Scientist: The residue that stands out at this site is an aspartate on a target loop, held by arginines from a nanobody. The target is bacterial ribosome-binding factor A.

The target sequence is MATNRIKQINALLQSQLSRLLLKELDFKEGIIATVIKVDTTKDLSICRVFLSVMPEKETRETLKFLRRNVVSLQMALNKKVFLRKTPKLVFLPYQETEEIRVEKLLEEL

The starting nanobody is DVQLVESGGGLVQPGGSLRLSCAASESTYAGRMRAWYRQGPGEQRELVAVIFKSGSTAYADSVKGRFTISRDNAKNMVYLLMSNLRPEDTAVYYCNRLNEDPWGQGTQVTVSS

Predicted structure:
């Protein structure tokens, strides 16, 4: 039931967030945070941002850093997108689904 | 440890201007993100302005058009130019990389007639 508009908004937000994380933030040395996908609610109130963090052991602290600074990130994002309001960013770790696990097991056969 | 030292606060009348300065103790801090926060009496500390690694800037809605954050990498300084000050801008102003311990002592800005 996702509209073409929500798909376009997700693509824009993923692109801009990926650039923001790469170019604008000072992550601790050796940390790479990658935006895997975003999922924005139809009313544009919330954008769930799913991240992969390398090295994986740094995931919890990197997510804490992003959450602690979500206001500055939203302010930066507001300048790049022309939405009536920028959705609230919610940073989450990317996790494999059961389907992906089953597919991996089948590949081993 | 890098120390960030705020200065330039003072007492000013409504409509007045001030420029706050943020000095960093190490030159390797040049070009890094910096932000200004403020804390009014009995209030929580709030983000006012940020300058990012690329030099891009962003502002809280309450100060847009009145405050300007800038950076001089050669001097390892970040500034906050405050114009058209209002009594609600009264606060201790802090410079920080991005909401990280430790915080400096801050610089008091008081806007009063």
């Amino acid at each position: 039931m996702a509209t073409n508009r929500i798909k376009q908004i997700n693509a824009l937000l993923q692109s801009q967030l990926s650039r923001l994380l790469l170019k604008e933030l000072d992550f601790k040395e050796g940390i790479i945070a990658t935006v895997i996908k975003v999922d924005t609610t139809k009313d544009l109130s919330i954008c769930r941002v799913f991240l992969s963090v390398m090295p994986e052991k740094e995931t919890r602290e990197t997510l804490k850093f992003l959450r602690r600074n979500v206001v500055s990130l939203q302010m930066a994002l507001n300048k790049k997108v022309f939405l009536r309001k920028t959705p609230k960013l919610v940073f989450l770790p990317y996790q494999e689904t059961e389907e992906i696990r089953v597919e991996k097991l089948l590949e081993e056969l | 440890d890098v120390q960030l030292v705020e200065s330039g606060g003072g007492l000013v009348q409504p409509g007045g201007s001030l420029r706050l300065s943020c000095a960093a103790s190490e030159s390797t801090y040049a070009g890094r993100m910096r932000a200004w926060y403020r804390q009014g009496p009995g209030e929580q500390r709030e983000l006012v302005a940020v300058i990012f690694k690329s030099g891009s800037t962003a502002y809280a809605d309450s100060v847009k058009g009145r405050f300007t954050i800038s950076r001089d990498n050669a001097k390892n300084m970040v500034y906050l130019l405050m114009s058209n000050l209002r009594p609600e801008d009264t606060a201790v102003y802090y410079c920080n990389r991005l909401n990280e311990d430790p915080w400096g002592q801050g610089t008091q800005v008081t806007v009063s007639s």

Colleague: Numbering runs sequentially along each chain, with no antibody scheme. Every structure and outcome here is computed, and none has been checked by experiment. Your aspartate is target D26, paired with binder R32 and R97. Each step edits the template, meaning the best design so far.

Scientist: The first step is F to S at position 52, in CDR2, where the binder's ring rests on target E24 and A76. What happens?

Colleague: It ranks far lower, and the model cannot place the binder with confidence. Serine probably leaves empty the space that the ring fills between the target's helices.

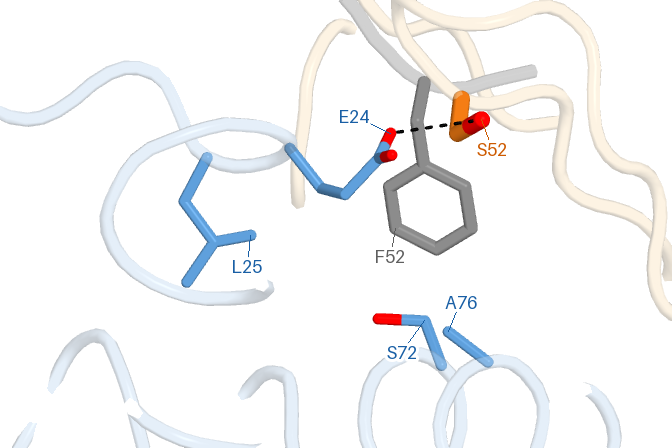
F to S at position 52 near target E24, L25, S72 and A76, with the old side chain gray, the new one orange and the target blue. In every panel, a dashed line is a polar contact in that particular model; a bond that most other predictions lack is treated as absent in the text.

Scientist: What about F to Y at position 52, with N to Y at position 99? Binder N99, in CDR3, lies against target R68 and hydrogen-bonds with it.

Colleague: The pair is predicted to bind more weakly, with no reliable pose. Either the added hydroxyl at 52 or the bulk at 99 could be responsible.

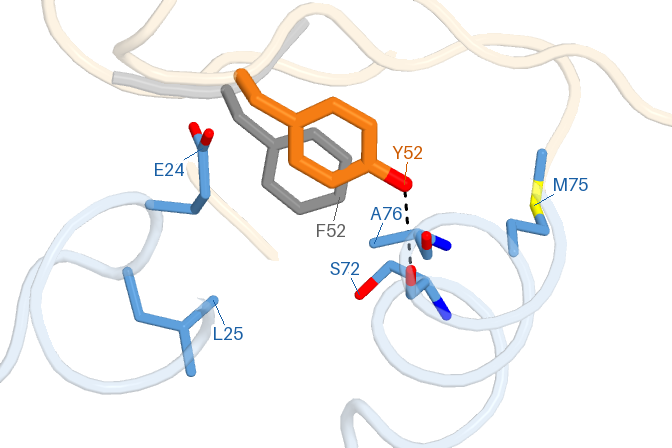
F to Y at position 52, beside target E24, L25, S72, M75 and A76.

Scientist: And F to T at position 52 alone, at that same contact with E24 and A76?

Colleague: That is much less likely to bind, by the model, and its placement is uncertain. Threonine's extra methyl, compared with serine, seems no substitute for a broad nonpolar ring.

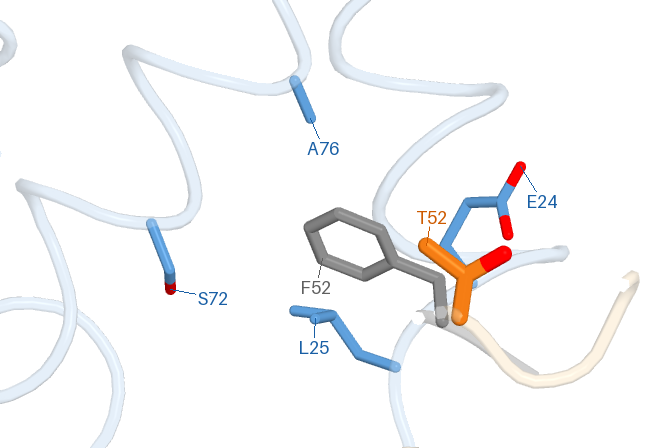
F to T at position 52, overlaid on the template's pose, near target E24, L25, S72 and A76.

Scientist: Take N to F at position 99, the residue bonded to target R68.

Colleague: It is expected to hurt. No dependable structure emerges, but phenylalanine lacks the amide that reaches R68's backbone, which may be the cost.

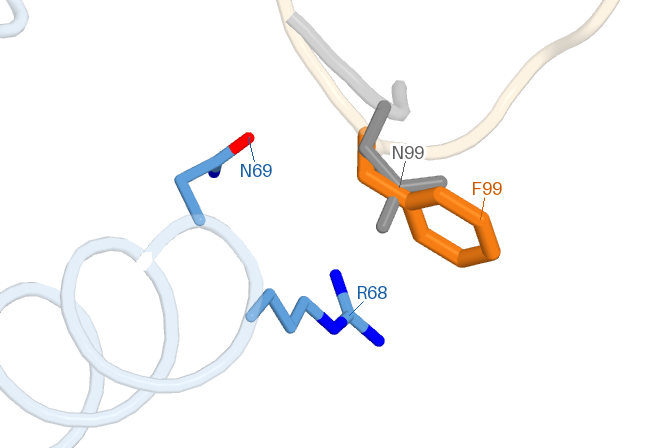
N to F at position 99, beside target R68 and N69.

Scientist: Next come S to L at position 54 and E to Y at position 100. Binder S54 hydrogen-bonds to target E24, while E100 grazes F65 and R68.

Colleague: Together they rank lower, and the pose is unresolved. Losing a hydroxyl beside E24 or a negative charge near R68 could each explain it.

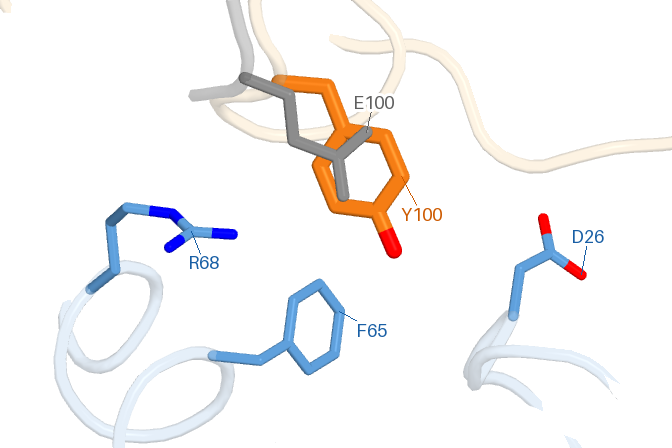
E to Y at position 100, with target D26, F65 and R68.

Scientist: How does A to W at position 58 fare? That CDR2 alanine sits against target M75.

Colleague: It is predicted to impair binding severely. The model finds no convincing arrangement, and I suspect tryptophan is too large for a spot so near the helix.

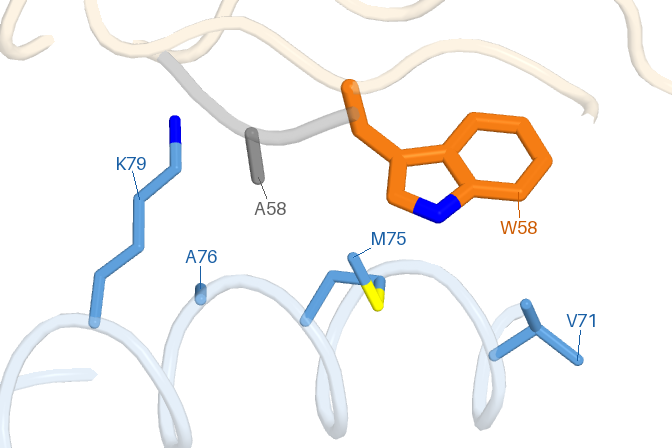
A to W at position 58, facing target V71, M75, A76 and K79.

Scientist: Then V to S at position 50, where the binder only brushes target S72 and M75?

Colleague: The ranking is about the same, so the template stays. The serine hydrogen-bonds to S72, perhaps just making up for the lost nonpolar surface.

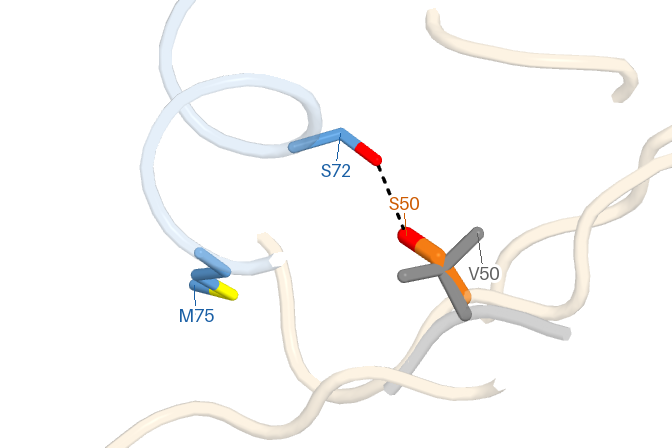
V to S at position 50, near target S72 and M75.

Scientist: Consider Y to V at position 59 with N to E at position 99. Binder Y59 skims target M75, and N99 has its bonds to R68.

Colleague: This design is predicted to bind more weakly. V59 still skims M75. E99 lies against R68 without the old hydrogen bonds, and its backbone bonds to target N69, while binder L98 loses its own bond there. That rearrangement may outweigh any charge attraction, though the edit at 59 could contribute.

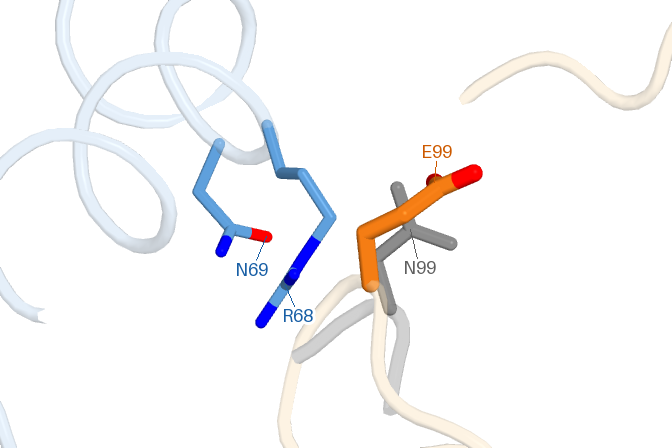
N to E at position 99, next to target R68 and N69.

Scientist: What of T to E at position 57? This CDR2 residue hydrogen-bonds through its backbone to target K79.

Colleague: It ranks higher, and E57 enters the template. The backbone bond remains and nothing new appears, so the contacts don't explain the gain. A negative charge may simply suit the neighborhood of target K79 and K80.

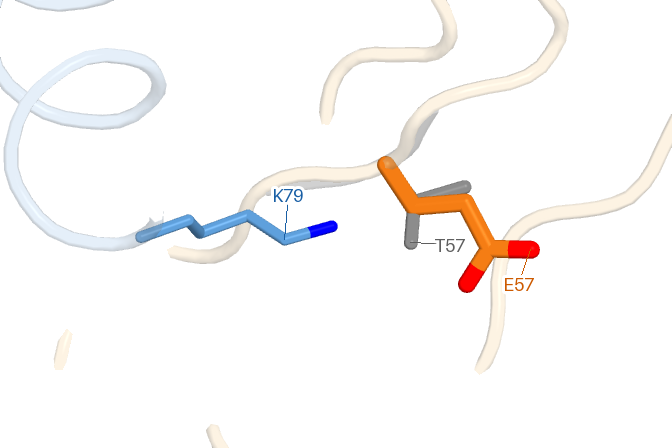
T to E at position 57, beside target K79.

Scientist: Now F to N at position 52 and Y to H at position 59. In this template, binder F52 touches target E24, L25 and A76, and Y59 is at the fringe of M75.

Colleague: The model makes this pair far less likely to bind and settles on no pose. Given the serine and threonine results, I suspect the missing ring, but the histidine isn't tested alone.

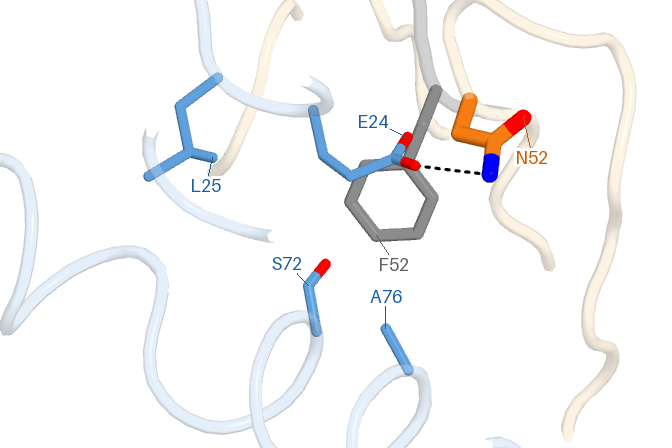
F to N at position 52, among target E24, L25, S72 and A76.

Scientist: And L to N at position 98, in CDR3? The leucine leans on target N69 and makes a backbone hydrogen bond to it.

Colleague: That is predicted to improve binding, so it is carried forward. N98 lies against target F65 and has backbone hydrogen bonds with both R68 and N69. Elsewhere, binder F52 gains contact with S72 and E100 with R68, while M33 leaves D26. The smaller, polar residue may let CDR3 settle closer to the helix.

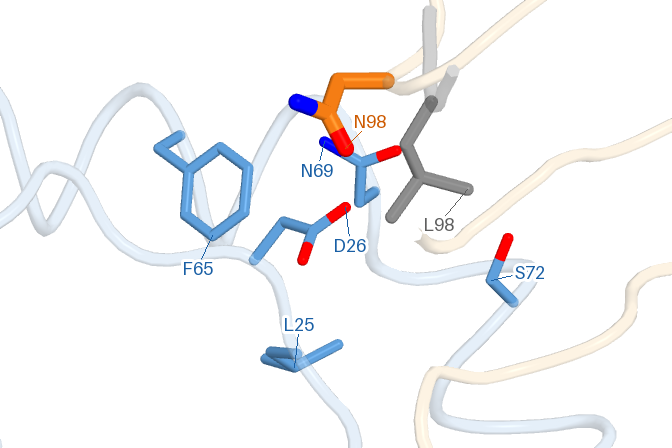
L to N at position 98, with target L25, D26, F65, N69 and S72.

Scientist: With that in place, what does N to Y at position 99 do alone? The asparagine still lies on target R68 and bonds to its backbone.

Colleague: It is expected to hurt. The tyrosine hardly reaches R68, and neighboring N98 loses its backbone bonds to R68 and N69. Every replacement at 99 ranks lower, alone or paired, suggesting that asparagine helps hold this loop in position.

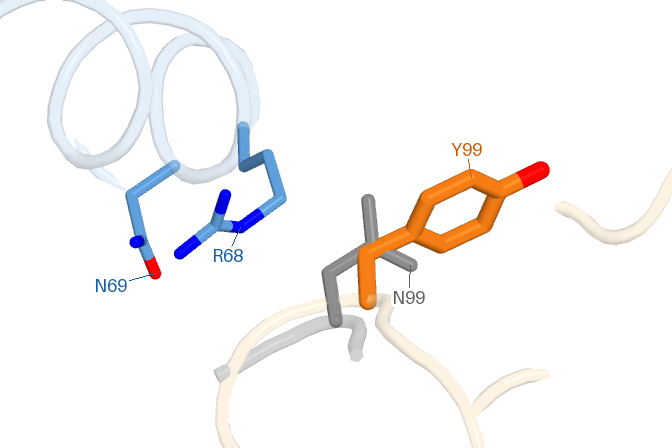
N to Y at position 99, near target R68 and N69.

Scientist: What about E to D at position 100? By now that glutamate rests on target R68 and forms a salt bridge.

Colleague: Predicted binding is essentially unchanged, and the template keeps E100. Aspartate preserves both the contact and the bridge, presumably because the flexible arginine can meet either length.

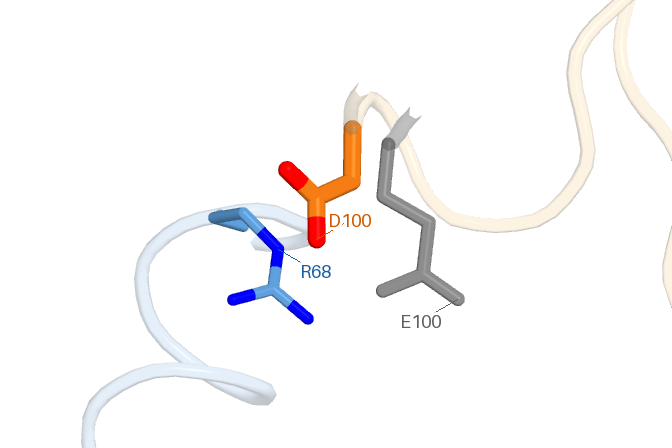
E to D at position 100, beside target R68.

Scientist: The next step pairs M to P at position 33, in CDR1, with S to Y at position 56, in CDR2. Binder M33 touches target L25, and S56 only just reaches E24 and K79.

Colleague: The result is predicted to bind more tightly, and both edits join the template. Y56 spreads across target L20, A76, K79 and K80 and hydrogen-bonds to A76's backbone. P33 sits on D26, while binder K53 loses contact with it. The ring plausibly covers nonpolar surface that serine leaves bare, including the lysines' carbon chains, but the credit can't be divided.

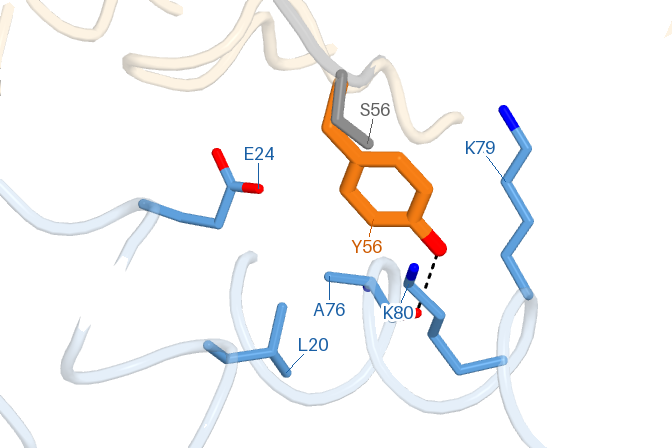
S to Y at position 56, with target L20, E24, A76, K79 and K80.

Scientist: Suppose we take R to E at position 32 and V to I at position 50. Binder R32 has its salt bridge to target D26, and V50 now rests on S72.

Colleague: They rank about level with the template, which stays. E32 still touches D26, now with like charges close together, I50 keeps the S72 contact, and binder N98 gains a hydrogen bond to D26. Either the bridge matters less than it appears to, or the other changes offset its loss.

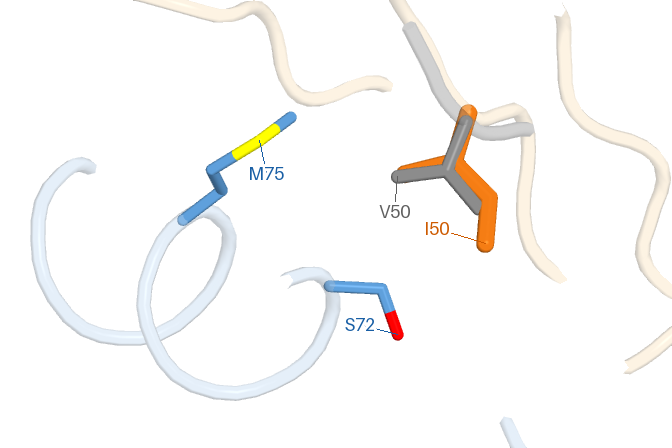
V to I at position 50, near target S72 and M75.

Scientist: How about P to L at position 33 with S to D at position 54? The proline lies on target D26, and the serine hydrogen-bonds to E24.

Colleague: That combination ranks much lower. L33 has no lasting target contact, and D54 trades the serine's bonds for a negative charge beside E24. Binder K53 gains a backbone bond to E24 and a salt bridge to D26, but R32, V50 and F52 lose packing against D26, S72 and L25, respectively. Repulsion is a plausible cause, though losing the proline may matter too.

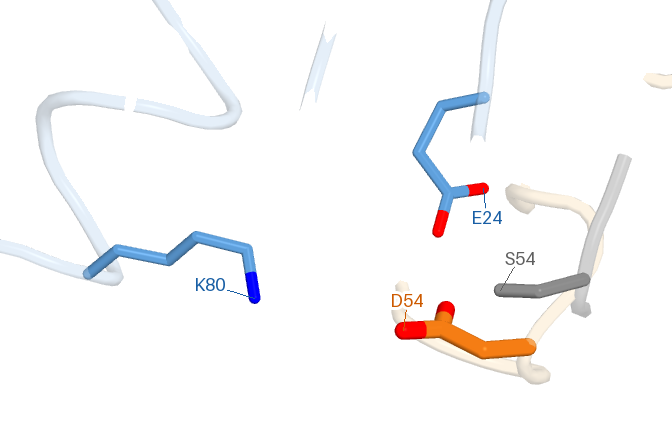
S to D at position 54, with target E24 and K80.

Scientist: And A to G at position 58, where the binder's alanine now meets target M75 and A76?

Colleague: It is predicted to bind far more weakly. Glycine keeps only a glancing contact with M75, and may also loosen the backbone. Since tryptophan also ranks far lower, this spot seems to fit a methyl group closely.

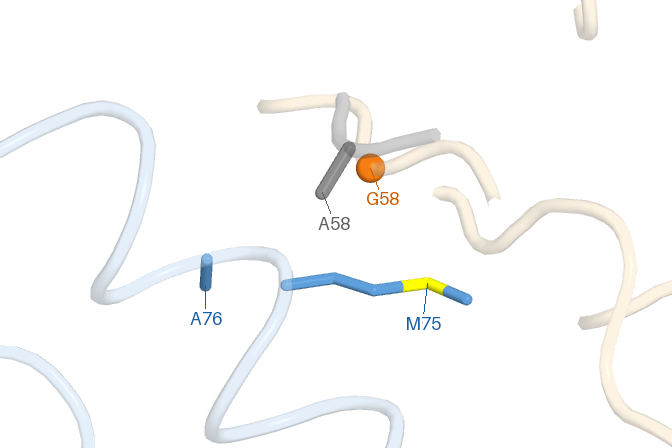
A to G at position 58, facing target M75 and A76.

Scientist: What does T to K at position 28 do? That CDR1 threonine has no persistent contact with the target.

Colleague: It is expected to make little difference and isn't kept. The lysine also stays clear of the target, which probably explains why.

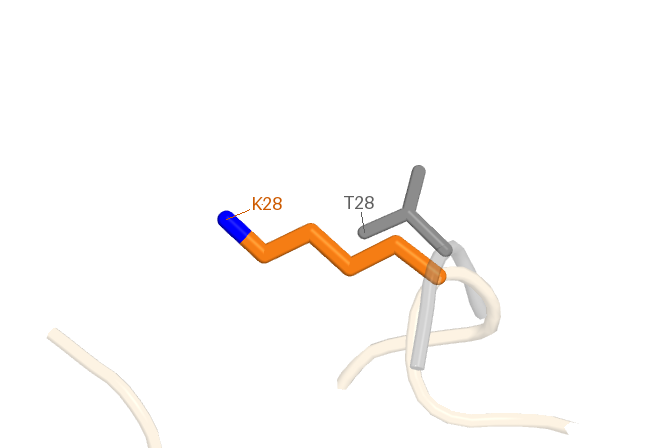
T to K at position 28, with no target residue near enough to show.

Scientist: So which design is best overall?

Colleague: The template carrying P33, Y56, E57 and N98. It ranks far higher than the start, with a confidently predicted interface.

Its sequence is DVQLVESGGGLVQPGGSLRLSCAASESTYAGRPRAWYRQGPGEQRELVAVIFKSGYEAYADSVKGRFTISRDNAKNMVYLLMSNLRPEDTAVYYCNRNNEDPWGQGTQVTVSS

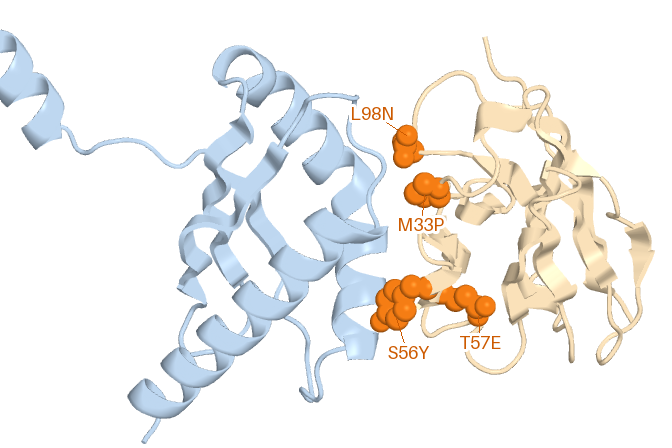
The final complex, target pale blue and binder pale orange, with the side chains that differ from the start as orange spheres.

Scientist: What does this target want from a binder?

Colleague: The predictions favor a close nonpolar fit in the middle: binder F52 against target E24, L25, S72 and A76, and A58 against M75 and A76. Framework L47 also covers V71, S72 and M75, though no edit tests it. Toward the target's lysines, they favor glutamate at 57 and tyrosine at 56, the latter judged only together with proline at 33.

Around that core they favor compact polar residues: S54 bonding to target E24, and N98 and N99 along R68 and N69, with either acid at 100 pairing with R68. Binder positions 28 and 50 look tolerant, and the bridge from R32 to D26 may be dispensable. They argue against small polar residues at 52, glycine or great bulk at 58, aromatic rings at 99 and, less certainly, an acid at 54 facing E24.